A Nanobody against a *Haemophilus influenzae* Ligase, Round by Round

The target is UDP-N-acetylmuramoylalanyl-D-glutamate--2,6-diaminopimelate ligase from *Haemophilus influenzae*, in a sequence that may be one domain of it.

Target sequence: MKKLTALFNLPELKNDIELHNMVLDSRKVKAGDLFVAIKGHQVDGNQFIDSALHSGASAVVSETELSSEHLTVAFIRNVPVVKYYQLARHLSSLADVFMIRPLKI

Starting nanobody, the first parent, numbered like the target straight along the chain: QVQLQESGGGLVQPGGSLRLSCAASGSISDNSIMGWYRQVPGKERELVATIVGEDNALFADSARGRFTISRGNAKNTVYLQMNNLKPEDTAVYYCWSFKFGPRGPSTWGQGTQVTVSS

Co-folded model of the target and the binder:
């Protein structure tokens, strides 16, 4: 469906990842989803990355407070976890890009 | 302090083509999403196309099959090639960057007018 590299420039990623849905609630993650871990007012979504991976997330994007000119990517159980500075401020733009429709072949 | 400057807008007849350019005046991170929004007066802006890296492009339904997006060799320039233009493509087109970094999440250009009219 949507490719991870259509959202993030990840030159170290050898095989691109197909994503089904973008999900913010770890309890709703299904196989193939992108889990978006942001710090909420009451709950830090980053606490649920392991649960999302167990539910079959194919990728995670998680909020970091560390500023960087480059995206950092960690691999947990061979799943890319993209660290994104101030992710919550970017969420509407990221959602816009994710919802834009790819060309149908 | 990155600034985006659009060019290439103008008046064109239906069926015609235009190529929009967007030049960044500073360093653009390779981790940025670049793209184009457009806005018709009285309506909300809409995303038209995006590009990540060299060639990972996405298009809105209204642009699919008619528009292409590419980067220049220096990676500081993004082009939107618009073909088979229709009156409904008339809008102000904004270059846009979704930037990873402390200076804010998005950078917008000032816009370039595209008018499709006979």
């Amino acid at each position: 469906m949507k490719k991870l590299t259509a959202l993030f420039n990840l030159p170290e990623l050898k095989n691109d990842i197909e994503l089904h849905n973008m999900v913010l609630d770890s309890r709703k993650v299904k196989a193939g989803d992108l889990f978006v871990a942001i710090k909420g007012h009451q709950v830090d979504g980053n606490q649920f990355i392991d649960s999302a991976l167990h539910s079959g997330a194919s990728a995670v994007v998680s909020e970091t407070e560390l500023s960087s000119e480059h995206l950092t990517v960690a691999f947990i159980r061979n799943v890319p976890v993209v660290k994104y500075y101030q992710l919550a401020r970017h969420l509407s733009s990221l959602a816009d890009v994710f919802m834009i429709r790819p060309l149908k072949i | 302090q990155v600034q985006l400057q659009e060019s290439g807008g103008g008046l064109v007849q239906p069926g015609g083509s235009l190529r929009l350019s967007c030049a960044a005046s500073g360093s653009i991170s390779d981790n940025s999403i670049m793209g184009w929004y457009r806005q018709v007066p009285g309506k909300e802006r809409e995303l038209v196309a995006t590009i990540v890296g060299e060639d990972n492009a996405l298009f809105a339904d209204s642009a699919r099959g008619r528009f292409t997006i590419s980067r220049g060799n220096a990676k500081n320039t993004v082009y939107l090639q618009m073909n088979n233009l229709k009156p409904e493509d008339t809008a102000v087109y904004y270059c846009w960057s979704f930037k990873f970094g402390p200076r804010g999440p998005s950078t917008w250009g000032q816009g370039t007018q595209v008018t499709v009219s006979s």

Every structure and every effect on binding described here was computed, not measured; plausible as they may be, they remain predictions.

1. The mutation in this round was P105F, in CDR3. In the parent, the binder's P105 rested against the target's R89, a small contact made by a compact, rigid side chain. After P105F, the predicted affinity for the target was lower, so the parent stayed as it was. The model could not place F105 reliably, which leaves its new contacts unknown. One possible reason is size: phenylalanine is much bulkier than proline and may not have fitted beside R89.

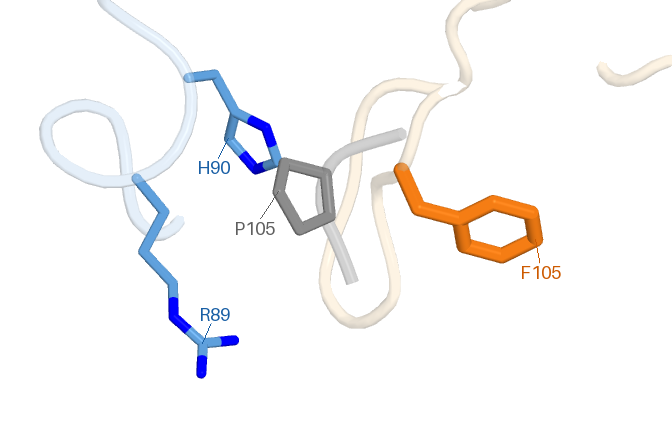
Close-up of P105F, with the old side chain in gray, the new one in orange, and the target's R89 and H90 in blue. The close-ups each come from a single predicted structure, whose polar contacts are dashed; the discussion ignores those that don't recur across predictions.

2. This round paired G104S with P105L, two neighbors in CDR3. The binder's G104 had no lasting contact with the target, while P105 still lay against the target's R89. Should the binder carry G104S and P105L, its affinity for the target was predicted to fall. The parent was kept. Neither new side chain could be positioned with any certainty, so the contacts do not explain the result, and the two mutations cannot be told apart.

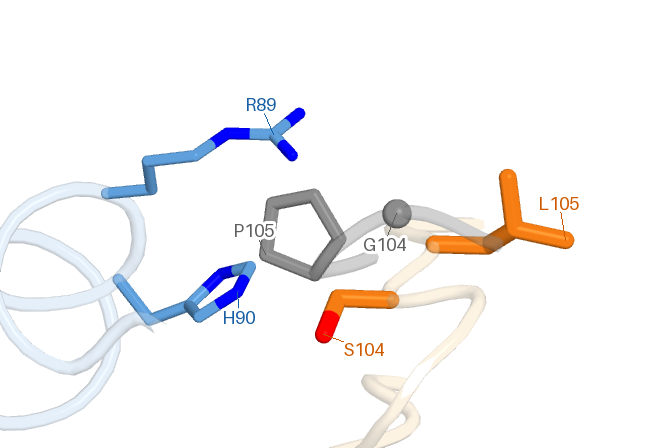
Close-up of G104S and P105L, with the target's R89 and H90.

3. Three mutations were made together: N31I in CDR1, N56S in CDR2 and K99S in CDR3. In the parent, N31 sat against the target's H70 and L71. N56 touched the target's T5 and its side chain hydrogen-bonded to the T5 backbone. K99 only grazed the target's H90. When N31I, N56S and K99S were modeled, the complex with the target was predicted to be destabilized, and the parent went forward unchanged. The model was unsure where the three replacements would sit. Serine is shorter than asparagine, so reach toward T5 may have been lost, but the share of each mutation is unknown.

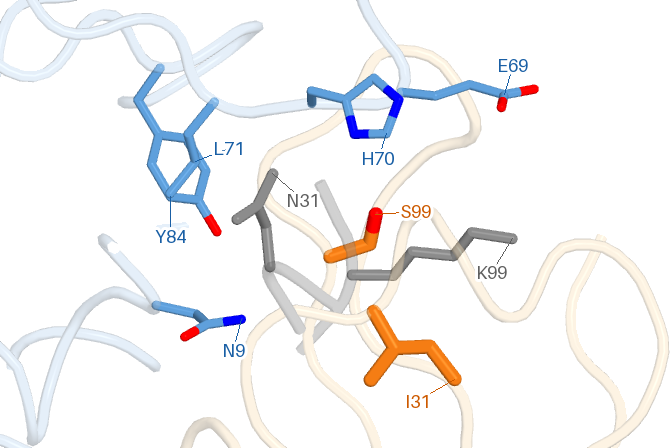
Close-up of N31I and K99S, laid onto the parent's pose, with the target's N9, E69, H70, L71 and Y84.

4. F98L changed one CDR3 residue. The parent's F98 was a large aromatic side chain lying against the target's Y84, H90 and S93. After F98L, the predicted affinity for the target was higher, and the L98 design became the new parent. L98 kept H90 and S93, gave up Y84 and reached the target's L94. Nearby, the backbone of the binder's K99 gained a hydrogen bond to H90, while N31 no longer touched H70. A likely reason is that leucine, smaller but still greasy, suited the surface beside L94 better than a bulky ring did.

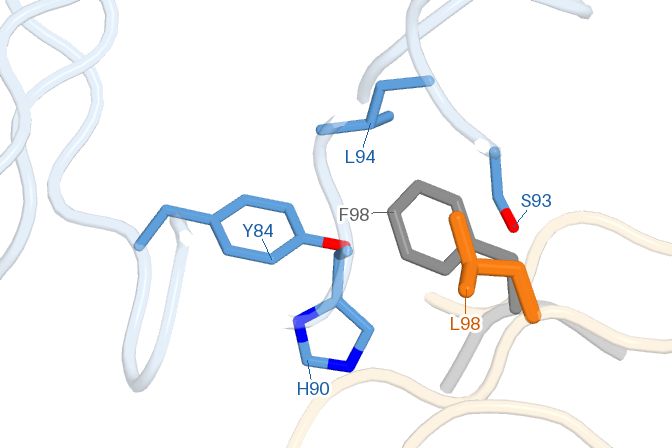
Close-up of F98L, with the target's Y84, H90, S93 and L94.

5. The same position changed again, this time by L98Q. In the parent, L98 lay against the target's H90, S93 and L94. Should the binder carry L98Q, its affinity for the target would fall sharply, according to the prediction, so L98 was retained. No dependable position emerged for Q98. Glutamine is polar, and it probably could not replace leucine's greasy contact with L94.

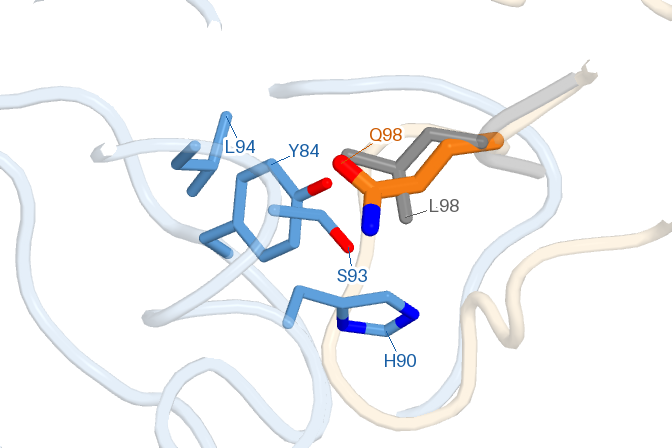
Close-up of L98Q, laid onto the parent's pose, with the target's Y84, H90, S93 and L94.

6. This round combined N31I in CDR1, L58E in CDR2 and F100K in CDR3. In the parent, N31 touched the target's L71. L58 spread over the target's K2, A6, I100 and P102, and F100 covered E69, H70, L71 and Y84. When N31I, L58E and F100K were modeled, the complex with the target was predicted to be strongly destabilized. None of the three was carried forward. The model settled on no clear placement for any of them. Two greasy side chains had been exchanged for charged ones, which may have cost packing, though the combination hides which change mattered.

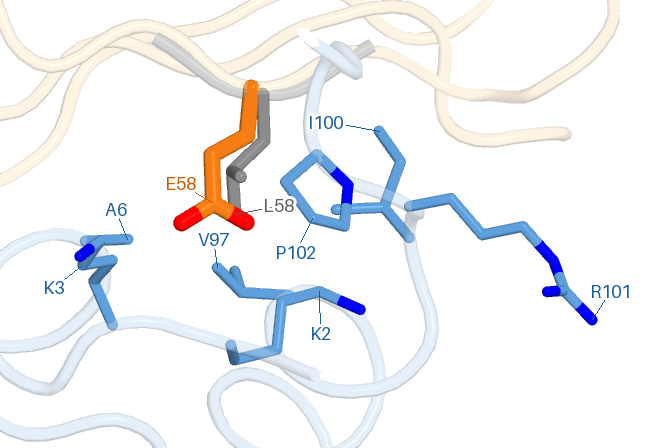
Close-up of L58E, laid onto the parent's pose, with the target's K2, K3, A6, V97, I100, R101 and P102.

7. The mutations here were D30Q and I33N in CDR1 with R103K in CDR3. The backbone of the parent's D30 hydrogen-bonded to the target's N9, I33 nestled against the target's V97, and R103 made only slight contact with the target's E69. After D30Q, I33N and R103K, the predicted affinity for the target was much lower, and the parent did not change. The new side chains had no trustworthy positions. Placing polar asparagine where isoleucine had met greasy V97 is a plausible cost, but the other two mutations may have contributed.

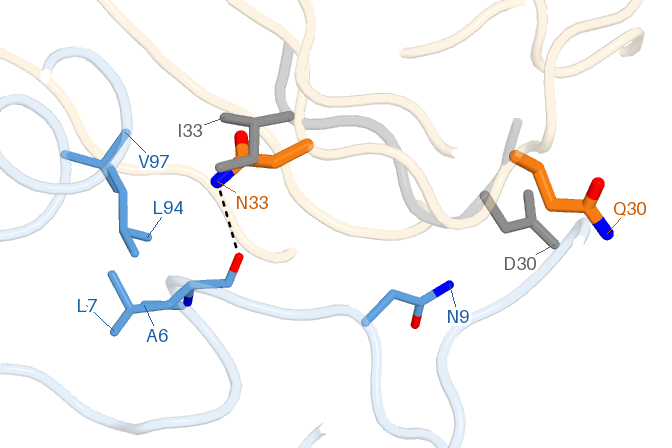
Close-up of I33N and D30Q, with the target's A6, L7, N9, L94 and V97.

8. D30K and I33V in CDR1 were joined by F100H in CDR3. As before, the D30 backbone bonded to the target's N9 and I33 met the target's V97. F100 lay across the target's E69, H70, L71 and Y84. Should the binder carry D30K, I33V and F100H, its affinity for the target was predicted to fall steeply, so the parent was held. The modeled positions were too uncertain to read. Valine is smaller than isoleucine and histidine more polar than phenylalanine, so greasy contact may have shrunk at both sites; the round cannot say which loss counted.

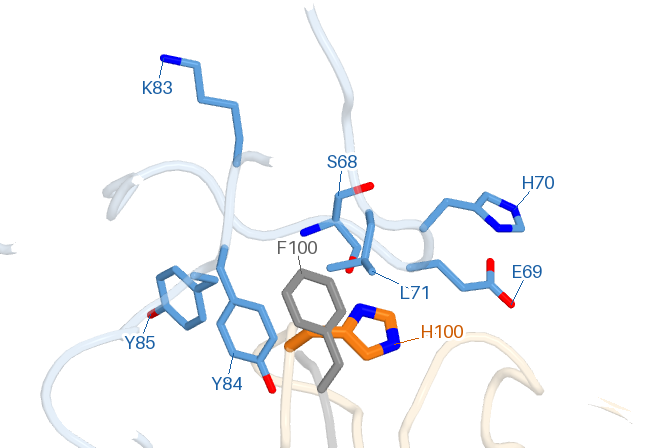
Close-up of F100H, with the target's S68, E69, H70, L71, K83, Y84 and Y85.

9. This round brought D30L, I33L and N56K. In the parent, the D30 backbone held the target's N9, I33 sat on the target's V97, and N56 touched the target's T5. When D30L, I33L and N56K were modeled, the complex with the target was predicted to be destabilized. The parent again passed on unaltered. With no reliable placement for the three replacements, the contacts offer no explanation. Leucine at 33 was still greasy, so loss of greasiness there cannot be the cause.

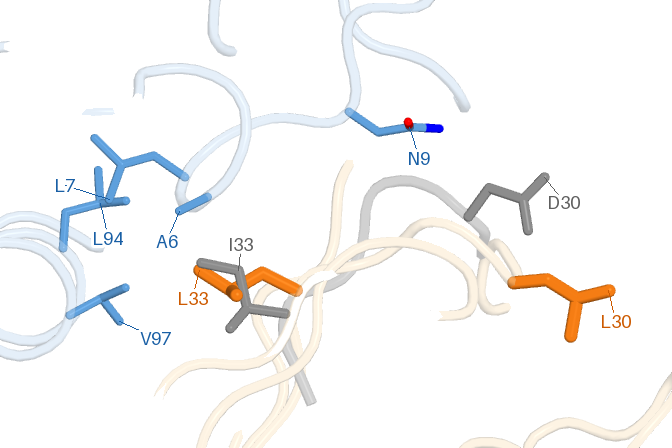
Close-up of I33L and D30L, with the target's A6, L7, N9, L94 and V97.

10. L58D in CDR2 was tried with F100L in CDR3. The parent's L58 covered the target's K2, A6, I100 and P102, and F100 covered E69, H70, L71 and Y84. After L58D and F100L, the predicted affinity for the target was much higher, and both mutations entered the new parent. D58 formed a salt bridge with the target's K2 and lay against I100, R101 and P102. L100 touched the same four residues as F100 had. Elsewhere the binder's N31 regained H70, T50 met I100 and N56 bonded to T5, while V52 let go of F8. Pairing a negative aspartate with a positive lysine probably helped, but the two mutations arrived together and must share the credit.

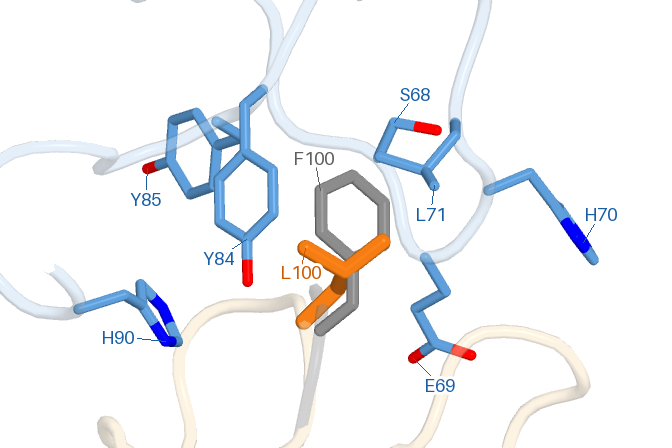
Close-up of F100L, with the target's S68, E69, H70, L71, Y84, Y85 and H90.

11. N31I in CDR1 was combined with D58E in CDR2. The parent's N31 side chain hydrogen-bonded to the backbone of the target's E69 and touched H70 and L71. D58 held its salt bridge to K2 and its contacts with I100, R101 and P102. Should the binder carry N31I and D58E, its affinity for the target would drop a long way, the model predicted, and the parent was left alone. I31 found no lasting partner. E58 kept the salt bridge and its neighbors and added A6. The binder's D30 backbone lost its bond to N9, and L98 lost S93 and L94. Isoleucine's side chain cannot hydrogen-bond as asparagine's did, a likely part of the cost.

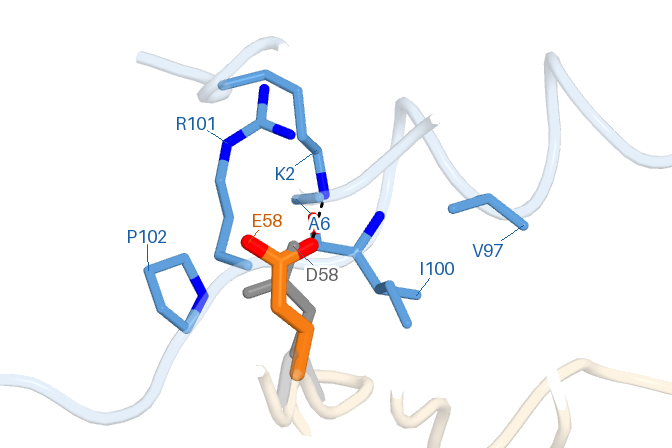
Close-up of D58E, with the target's K2, A6, V97, I100, R101 and P102.

12. D58E was then made alone. The parent's D58 bridged to the target's K2 and lay against I100, R101 and P102. When D58E was modeled, the complex with the target was predicted to be strongly destabilized, so aspartate stayed in the parent. E58 still bridged to K2 and touched I100 and P102, but not R101. Around it, the binder's N31 lost L71, N56 lost A6 and F59 lost L103. The charge was unchanged, so the likely culprit is glutamate's extra length, which may have disturbed its surroundings.

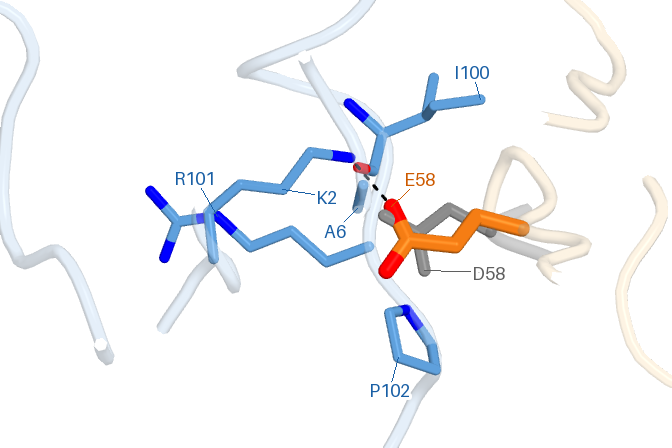
Close-up of D58E, with the target's K2, A6, I100, R101 and P102.

13. D58N tested the same CDR2 position with a side chain of nearly equal size but no charge. The contacts at stake were again the salt bridge to the target's K2 and the packing on I100, R101 and P102. After D58N, the predicted affinity for the target was much lower, and the parent kept D58. N58 had only faint contact with K2, A6, I100, R101 and P102. The binder's D61 gained a salt bridge with R101 and I33 reached L7, but N56 lost A6 and L100 lost E69. The missing negative charge opposite K2 is the likeliest reason.

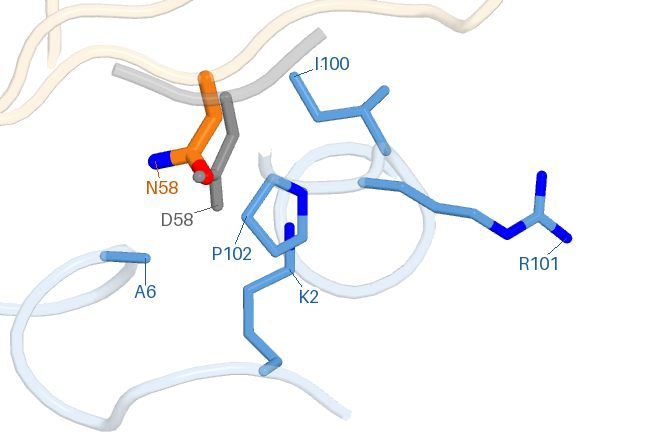
Close-up of D58N, with the target's K2, A6, I100, R101 and P102.

14. A57T in CDR2 was combined with L100K and S106E in CDR3. The parent's A57 brushed the target's P102 and L103, L100 lay on E69, H70, L71 and Y84, and S106 had no steady partner. Should the binder carry A57T, L100K and S106E, its affinity for the target was predicted to rise, and all three joined the new parent. The binder shifted on the target. The K100 side chain now hydrogen-bonded to the T5 backbone and lay along L7, F8 and N9; E106 bonded to H90 and S93; T57 lightly touched P102. Y37 packed against D96, the P102 backbone bonded to that of Y85, and R103 met Y85. In exchange, D30 lost its backbone bond to N9, and N31 lost E69 and H70. Lysine's long chain and polar end probably suited this mixed surface, but no single mutation can claim the gain.

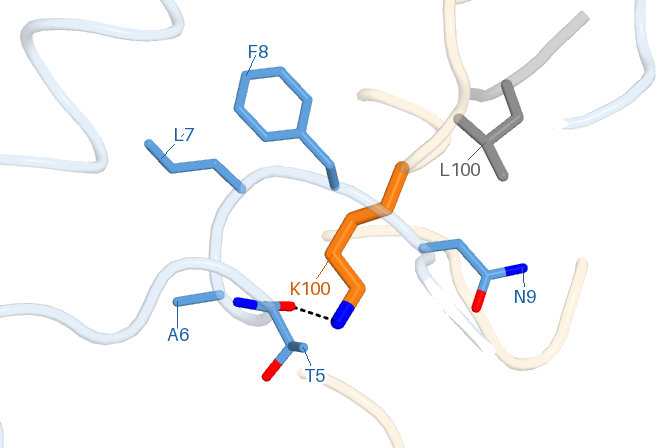
Close-up of L100K, with the old binder laid onto the new pose and the target's T5, A6, L7, F8 and N9.

15. N31I was made by itself in CDR1. After the shift, the parent's N31 lay against the target's N9. When N31I was modeled, the complex with the target was predicted to be strongly destabilized, and N31 was kept. I31 held no lasting contact, and the binder's K100 lost L7 while R103 lost Y85. A greasy isoleucine was probably a poor match for polar N9.

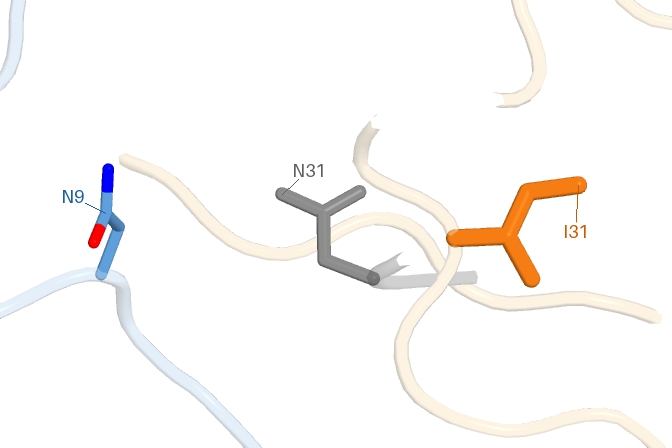
Close-up of N31I, with the target's N9.

16. F59D altered the end of CDR2. The parent's F59 packed against the target's L103, while its backbone bonded to the backbone of R101. After F59D, the predicted affinity for the target was lower, so the parent retained F59. The backbone bond survived and the binder's P102 gained contact with E69, but the packing on L103 vanished. Aspartate, small and charged, probably could not cover that greasy residue.

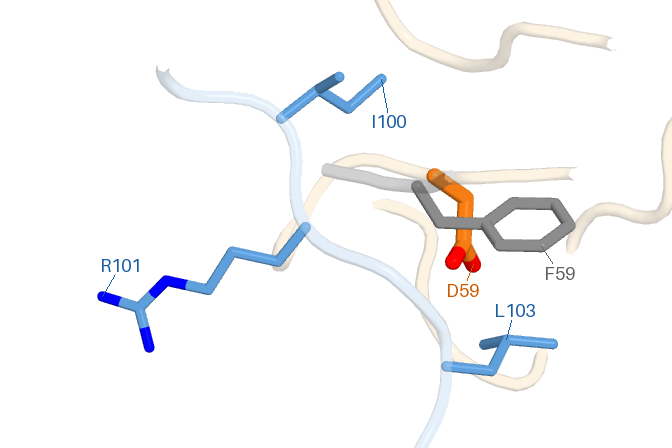
Close-up of F59D, with the target's I100, R101 and L103.

17. N31R in CDR1 was paired with L98F in CDR3. The parent's N31 lay against the target's N9, and L98 against L94. Should the binder carry N31R and L98F, its affinity for the target would fall heavily, by the model's prediction, and neither was adopted. R31 scarcely met N9, whereas F98 touched both H90 and L94. The binder's K100 lost N9, the P102 backbone lost its bond to Y85, and R103 lost Y85. Both new side chains were larger, which may have upset the fit, but the damage cannot be divided between them.

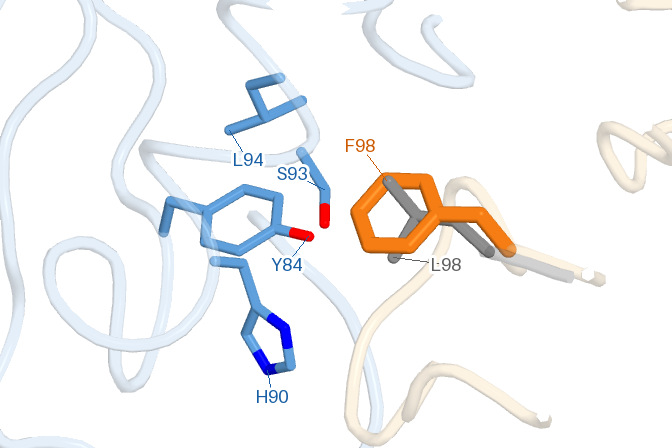
Close-up of L98F, with the target's Y84, H90, S93 and L94.

18. I33M changed one greasy CDR1 residue for another. The parent's I33 sat against the target's V97. When I33M was modeled, the complex with the target was predicted to be strongly destabilized, and the parent kept I33. M33 touched V97 and also L7, but the binder moved. V52 gained N9, and the N56 side chain bonded to T5, including its backbone. K100 lost its bond to the T5 backbone and its contacts with L7 and F8. Methionine's longer side chain may have forced the shift that unseated K100.

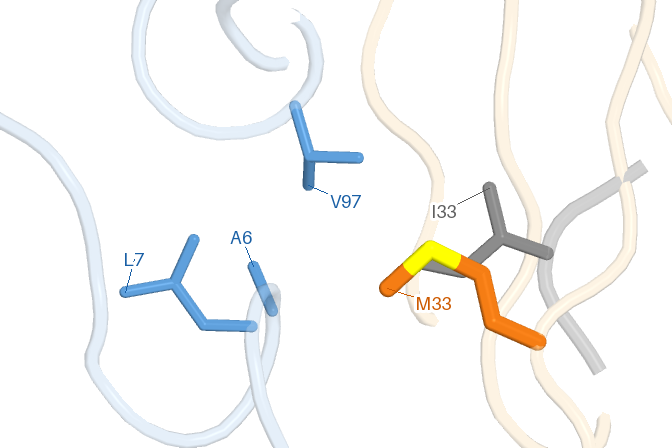
Close-up of I33M, with the target's A6, L7 and V97.

The best design overall was the parent formed in round 14, with F98L, L58D, A57T, F100K and S106E relative to the start. Its affinity was predicted to be far higher than that of the starting nanobody.

Final nanobody: QVQLQESGGGLVQPGGSLRLSCAASGSISDNSIMGWYRQVPGKERELVATIVGEDNTDFADSARGRFTISRGNAKNTVYLQMNNLKPEDTAVYYCWSLKKGPRGPETWGQGTQVTVSS

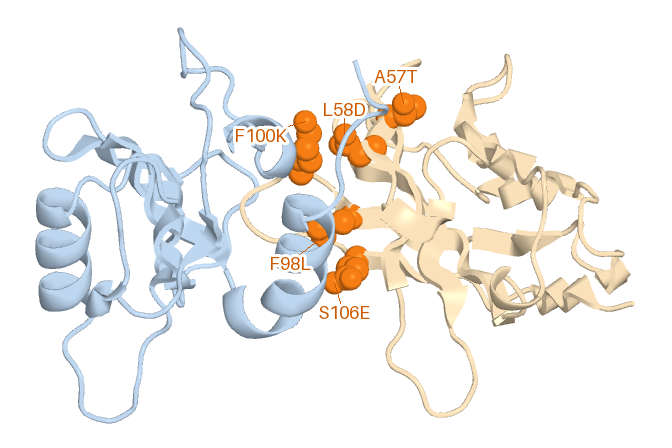
The whole final complex, with the target in pale blue, the binder in pale orange, and the side chains that differ from the start as orange spheres.

For this target, the predictions favor a binder that matches charge and greasiness site by site. At binder position 58, they favor a short acid facing the target's K2: neutral asparagine and longer glutamate each fared much worse alone. Position 98 favors a mid-sized greasy side chain near L94; leucine beat phenylalanine, and polar glutamine did badly. Position 33 favors isoleucine against V97, since even methionine was costly. Position 59 favors a greasy side chain over L103, and position 31 favors asparagine over isoleucine.

Position 100 depends on its surroundings. Lysine did poorly in one early combination but belonged to the best design, where it reached T5, L7, F8 and N9. E106, bonded to H90 and S93, also looks useful, though its own share was never isolated. Around these, the unaltered L47 and W96 supply packing near V97, and R64 bonds to the backbone of R101 and P102.

The predictions advise against phenylalanine at position 105, and against trading fitted greasy contacts for polar ones. Positions 30, 56 and 103 were changed only in company, so the losses there are reasons for caution, not firm rules. The broader lesson is that keeping a contact is not enough: E58 kept its salt bridge and M33 kept V97, yet both were predicted to weaken binding as the contacts around them changed.